# Nanobody replacements against carbon monoxide dehydrogenase subunit G

Target, carbon monoxide dehydrogenase subunit G from Bacillales: MATGTHIVEVPVEIENVWDFVSDMEKWAKLVPGYSAHTMIDDKNSTWTFKGNVGVLKKTVEVEITILEWAAPSKVTFELKGISDNFTGNGYFLAESIDAQNTRMTGFLEVTAGGLAGPVLNPIFKPIVPKATQMLTDRVANKIKMVNV

Starting nanobody (VHH): EVQLLESGGGEVQPGGSLRLSCAASGFTISDYTMSWYRQAPGKQREWVSTIDPLGDTEYAESVKGRFTISRDNAKNTLYLQMSSLRAEDTAVYYCAAFTPDSAALENDQFVIIQYWGQGTLVTVKP

The predicted pose of the binder on its target:
């Protein structure tokens, strides 16, 4: 099981943070390793990520299911590998520090199972914490830029 | 030059013990997630055990309680102590090292730097 949690504070009120986060199209390209995504419906999407394991290129296809959009503070989701046996869950959480400042938390947990687990688990352990940090920071920075 | 050189393989009777070693050069093993894998004839390579940079260990269910992964950071060497060996443990055992490439990740690419040894054969006689 690989987990990542990252917290960043932004000088932006929670409503504007939520307006950004609740629109997946605003931040989809900020996800580390992003290649493509396709919306199936308002809670389901498929995503393609690029990676390179040694000299071989590997792409990973993932199904994302939003469990809840809890405005203005929390979105929870699950993920599942389409061709690979891995699953995960995560959330984004916004918490008002005061009227003009918000604490943003990103969380991701991934577990590889079945016959692919021995290959995927060593790969996920160092990546998931770093990817969680990068995404949370990128989203925070973008929110700051669009809210001057 | 990066190298992983396994040793300690050989023939053993059922119930016996072996200790595998993997000497690393060109990088510091305590910075990497170090793993043992094995591949039996005609089968896919399977994961055996992992030790991460913090020293946390994990084991495949099939070897839990019988195998122990460890490292000696001063010697830059990874070990696998195998005991209560069974016929199904017959395989080529590979040492592997994994770490994310921070520079590649900053360029929006998930690159896992990985190194593999040549393998050492363990044969448990019927």
């Amino acid at each position: 099981m690989a987990t990542g949690t990252h917290i960043v504070e932004v000088p932006v009120e929670i409503e504007n943070v939520w307006d950004f986060v609740s629109d997946m199209e605003k931040w989809a390209k900020l996800v580390p390793g992003y290649s493509a995504h396709t919306m199936i419906d308002d809670k389901n999407s498929t995503w393609t990520f690029k990676g390179n394991v040694g000299v071989l290129k590997k792409t990973v296809e993932v199904e994302i299911t939003i469990l809840e959009w809890a405005a203005p503070s929390k979105v929870t989701f699950e993920l599942k590998g389409i061709s690979d046996n891995f699953t995960g869950n995560g959330y984004f959480l916004a918490e008002s520090i005061d009227a003009q400042n918000t604490r943003m938390t990103g969380f991701l947990e991934v577990t590889a199972g079945g016959l692919a687990g021995p290959v995927l688990n060593p790969i996920f352990k160092p990546i998931v914490p770093k990817a969680t940090q990068m995404l949370t920071d990128r989203v925070a920075n973008k929110i700051k830029m669009v809210n001057v | 030059e990066v190298q992983l050189l396994e040793s300690g393989g050989g023939e053993v009777q059922p119930g016996g013990s072996l200790r595998l070693s993997c000497a690393a050069s060109g990088f510091t093993i305590s910075d990497y997630t170090m793993s043992w894998y094995r591949q039996a004839p005609g089968k896919q390579r399977e994961w055996v055990s992992t030790i991460d940079p913090l020293g946390d260990t994990e084991y495949a269910e099939s070897v839990k309680g019988r195998f122990t992964i460890s490292r000696d950071n001063a010697k830059n060497t990874l070990y696998l102590q195998m005991s209560s060996l069974r016929a199904e443990d017959t395989a080529v055992y590979y040492c592997a090292a994994f770490t994310p490439d921070s520079a590649a990740l900053e360029n929006d690419q998930f690159v896992i730097i990985q190194y593999w040894g040549q393998g050492t054969l363990v044969t448990v006689k019927p």

The site on the target combines a strand (Phe49 to Val53), a loop around Pro32 and Gly33, and a largely nonpolar helical surface between Pro118 and Arg138. The starting binder engages it mainly through CDR3, whose Phe110 and Ile112 form backbone hydrogen bonds along the target strand. Numbering is sequential along each chain and follows no antibody scheme.

All structures, and all gains, losses and neutral effects, are computed rather than measured. Each mutant is compared with the baseline, the best design up to that point.

## F110M

With F110M, predicted binding weakens. The binder's Phe110 rests against target Pro32, Gly33 and Ile127, and its backbone pairs with target Asn52. The mutant cannot be placed reliably, so its contacts are unknown, but a flexible methionine may fill this space less well than a flat ring.

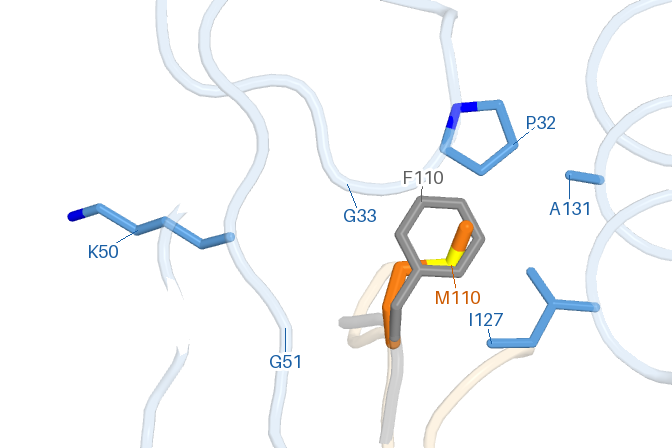
F110M near target Pro32, Gly33 and Ile127, with the old side chain gray, the new one orange and target residues blue. Here and below, any dashes link polar atoms that lie close in one sampled model; the text counts only contacts that most of the models share.

## V111I

Introduced into the baseline, V111I produces a predicted loss in binding. The binder's Val111 touches target Asn52 and sits between the residues that pair with the strand. A larger side chain might disturb that pairing, though the mutant's modelled position is too uncertain to tell.

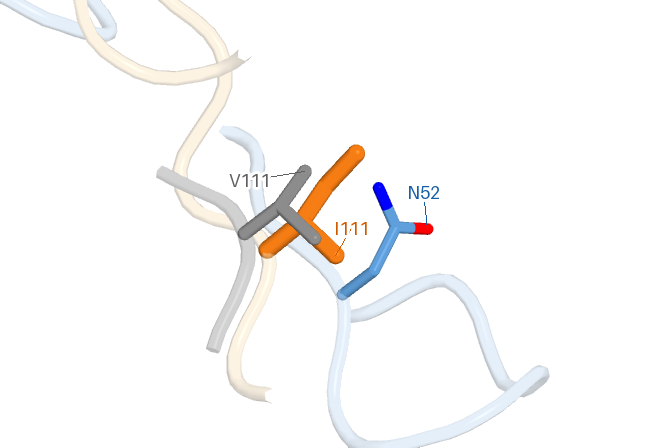
V111I beside target Asn52.

## Q114P

The Q114P mutant is predicted to bind more weakly than the baseline. Gln114 in CDR3 lies against target Val53, and no dependable structure emerges for the mutant complex. Proline restricts the backbone and could distort the neighboring strand pairing.

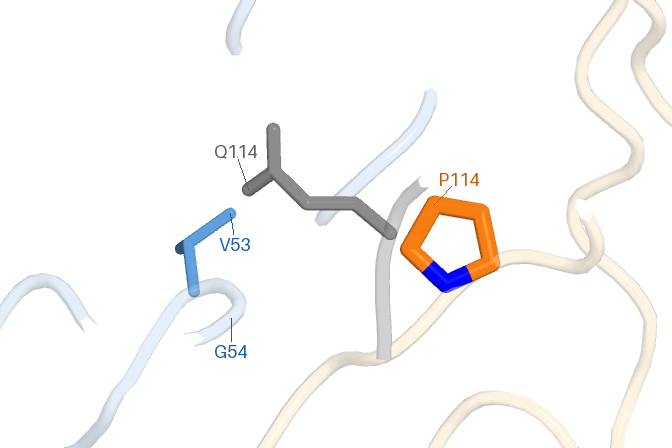
Q114P beside target Val53 and Gly54.

## T33V

Carrying T33V, the nanobody is expected to be a far stronger binder than the baseline. Thr33 in CDR1 has no consistent partner, whereas valine meets target Pro122. Swapping a hydroxyl for a methyl plausibly suits the nonpolar proline ring. The binder's Pro100 also gains target Ile123, and its Glu106 gains target Lys130. T33V is carried forward.

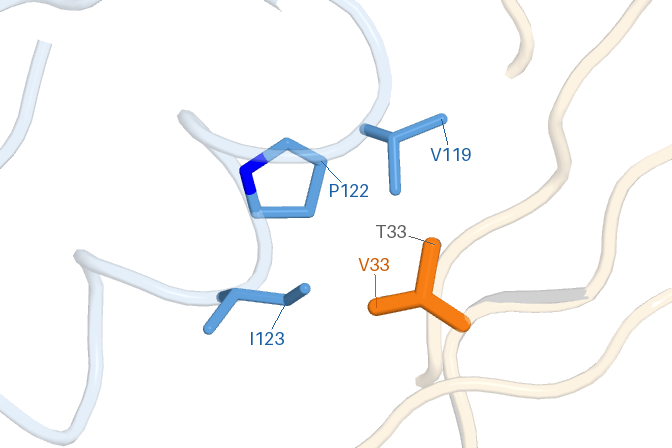
T33V near target Val119, Pro122 and Ile123, with the old binder superimposed on the new pose.

## Q114E

If Q114E is introduced into this baseline, binding is expected to weaken. The binder's Gln114 now touches target Val53 and Gly54, while glutamate shifts to target Val55. A negative charge may be poorly accommodated on this uncharged patch.

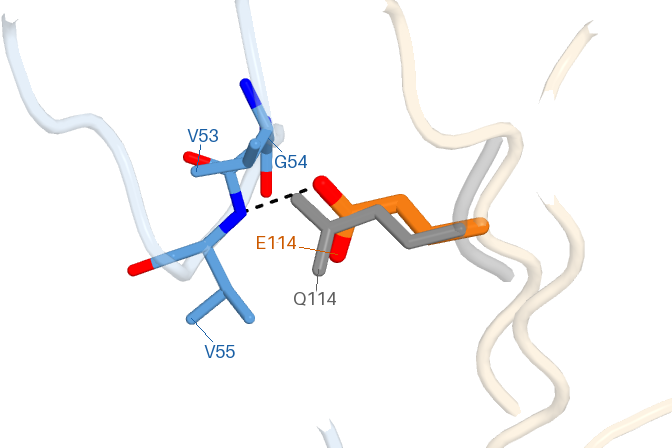
Q114E with target Val53, Gly54 and Val55.

## Q114W

Computationally, the binder carrying Q114W binds less favorably than the baseline. Tryptophan keeps target Val53 and trades Gly54 for Val119. Meanwhile, binder Asp52 loses target Pro122, and binder Val111 loses target Asn52, suggesting that the bulky ring unsettles the fit elsewhere.

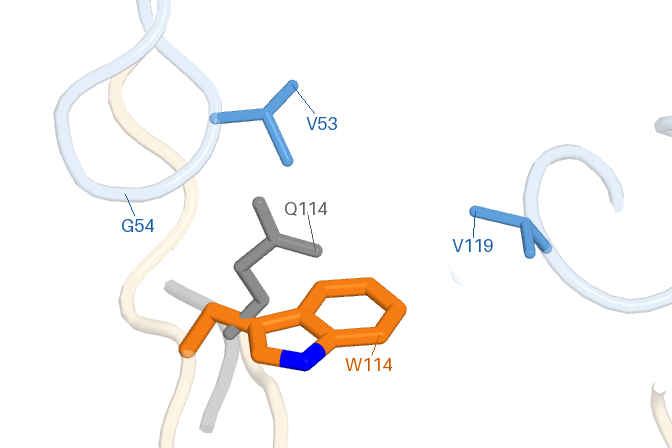
Q114W with target Val53, Gly54 and Val119.

## Q109E

With Q109E, modelled binding weakens. Gln109 in CDR3 only grazes target Lys50 and Asn52. Glutamate settles against that lysine but forms no salt bridge, despite the opposite charges. The contacts do not clearly explain the loss.

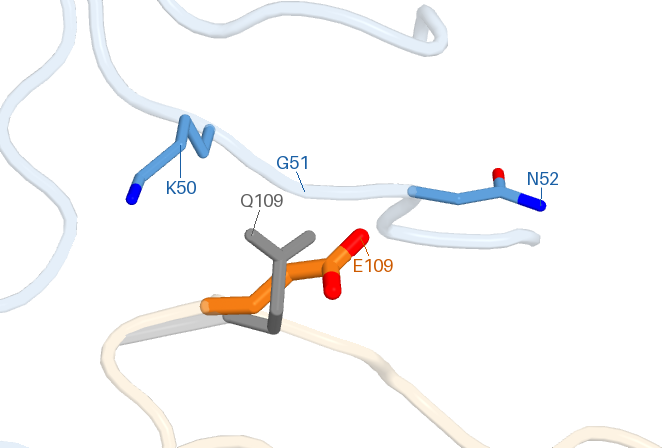
Q109E alongside target Lys50, Gly51 and Asn52.

## N107D

Introduced into the baseline, N107D produces a large loss in predicted binding. Neither residue at this CDR3 position holds a lasting contact with the target, so the interface offers no direct explanation. The added charge might alter the loop's preferred shape.

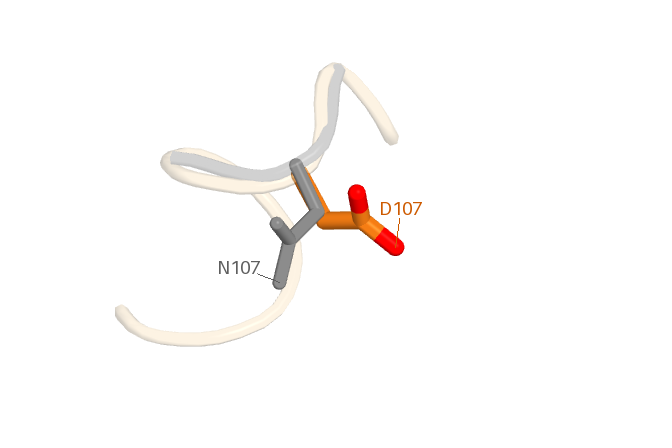
N107D, with no target residue near enough to draw.

## S102L

The S102L mutant is predicted to bind more strongly than the baseline. Ser102 in CDR3 just brushes target Lys130, whereas leucine lies against target Pro126 and Ile127. The larger aliphatic side chain probably covers nonpolar helical surface that serine leaves open. S102L joins T33V in the baseline.

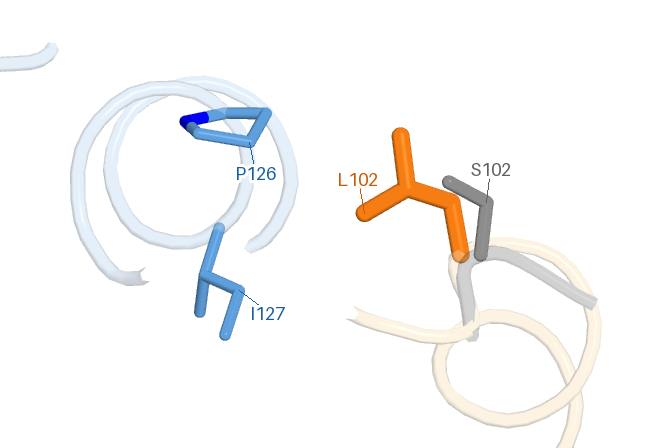
S102L beside target Pro126 and Ile127.

## D108N

Carrying D108N, the nanobody is expected to bind much like the baseline. Asp108 in CDR3 forms a hydrogen bond to the backbone of target Gly33 and a salt bridge with target Arg138. Asparagine instead hydrogen-bonds to that arginine, and binder Val33 picks up target Val119. These changes may offset one another, and Asp108 stays.

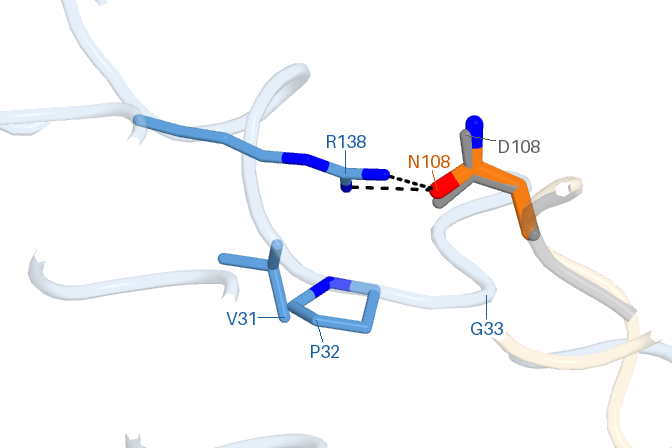
D108N with target Val31, Pro32, Gly33 and Arg138.

## E106L

If E106L is introduced, predicted binding stays about the same. Glu106 in CDR3 lies along target Lys130 and pairs with its charge. Leucine keeps the packing without the salt bridge, so contact with the lysine's hydrocarbon stem may be enough. The baseline keeps Glu106.

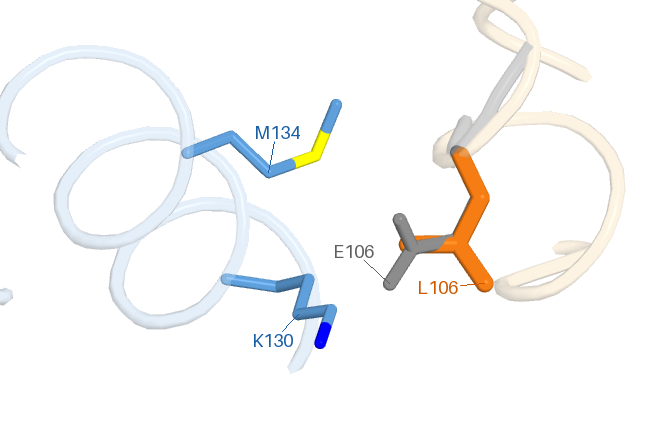
E106L near target Lys130 and Met134.

## F98V

Computationally, the binder carrying F98V binds comparably to the baseline. Phe98 in CDR3 spans target Val119 and Ile123, while the shorter valine reaches only Ile123. Binder Phe110 also loses target Ile127, and binder Val111 loses target Asn52. Why these losses cost so little is unclear. The replacement is not kept.

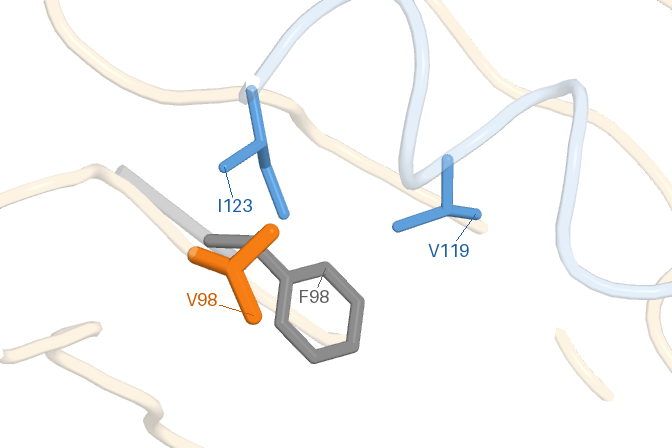
F98V beside target Val119 and Ile123.

## D108S

With D108S, predicted binding holds steady. Like asparagine, serine gives up the salt bridge and the bond to target Gly33 but hydrogen-bonds to target Arg138. Together, the two mutants suggest that a neutral polar group suffices here. The baseline is unchanged.

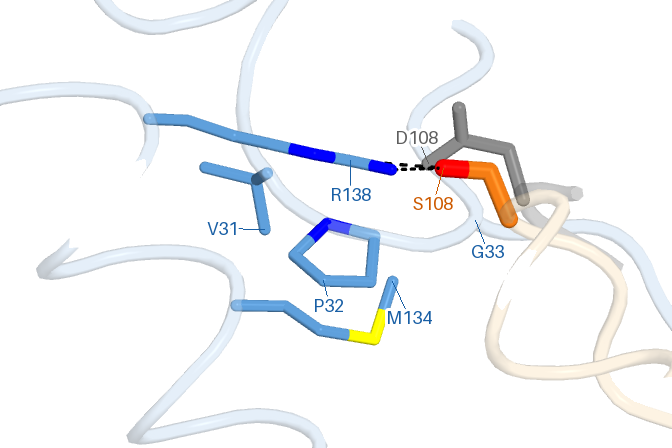
D108S with target Pro32, Gly33, Met134 and Arg138.

## D52Y

Introduced into the baseline, D52Y produces a large computed loss in binding. Asp52 in CDR2 touches target Pro122, and tyrosine extends to target Lys125 as well. Although binder Leu102 gains target Lys130, binder Glu58 loses target Pro118, and binder Phe98 and Pro100 both lose target Ile123. The large ring may wedge the binder away from this part of the helical surface.

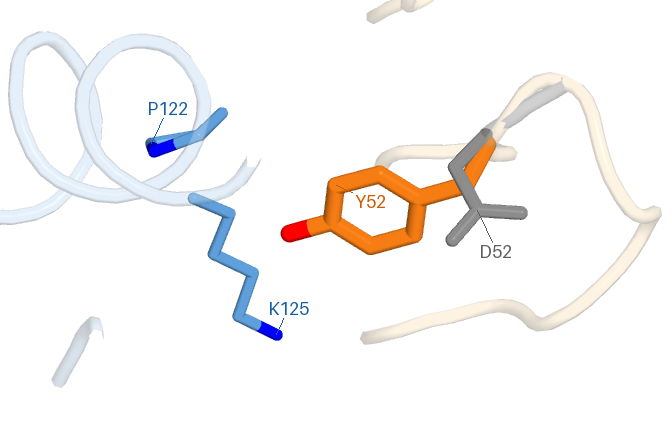
D52Y near target Pro122 and Lys125, with the old binder superimposed on the new pose.

## L105F

The L105F mutant is predicted to bind about as strongly as the baseline. Leu105 in CDR3 contacts target Ile127, Lys130 and Met134, to which phenylalanine adds Pro32 and Ala131. Binder Val33 also gains target Val119. However, binder Phe110 loses target Pro32 and Gly33, and binder Pro100 loses target Pro126. The ring seems merely to redistribute the packing, and Leu105 stays.

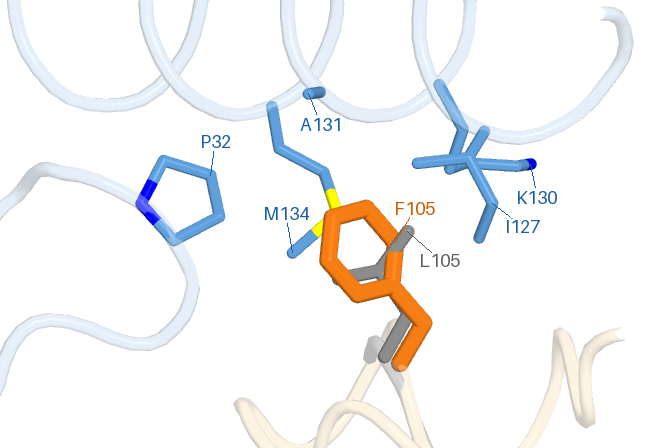
L105F among target Pro32, Ile127, Lys130, Ala131 and Met134.

## Resulting design

The best design overall is T33V+S102L. It is predicted to bind far better than the starting nanobody, and its interface is modelled with confidence.

Sequence: EVQLLESGGGEVQPGGSLRLSCAASGFTISDYVMSWYRQAPGKQREWVSTIDPLGDTEYAESVKGRFTISRDNAKNTLYLQMSSLRAEDTAVYYCAAFTPDLAALENDQFVIIQYWGQGTLVTVKP

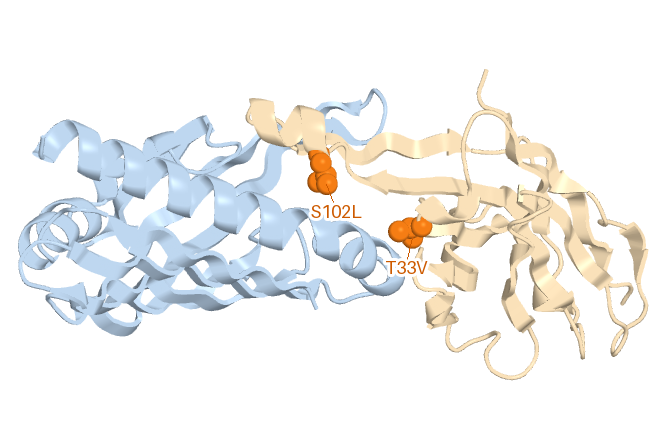
The whole complex, with the target pale blue, the binder pale orange and the side chains changed by T33V+S102L as orange spheres.

## What the target wants from a binder

The predictions favor aliphatic side chains on the helical surface: binder Val33 against target Pro122, and binder Leu102 against target Pro126 and Ile127. The binder's Trp47, Phe98, Pro100 and Leu105 extend this packing, with valine tolerated at 98 and phenylalanine at 105.

Along the target strand, they favor keeping the CDR3 segment in which Phe110 and Ile112 make backbone hydrogen bonds. Phenylalanine at binder position 110, valine at 111 and glutamine at 114 each outperform the alternatives tried.

The salt bridges appear individually dispensable, provided that binder position 106 still lies against target Lys130 and position 108 offers target Arg138 a polar partner. The predictions disfavor a new negative charge at binder positions 107, 109 or 114, proline or tryptophan at 114, and a bulky tyrosine at 52.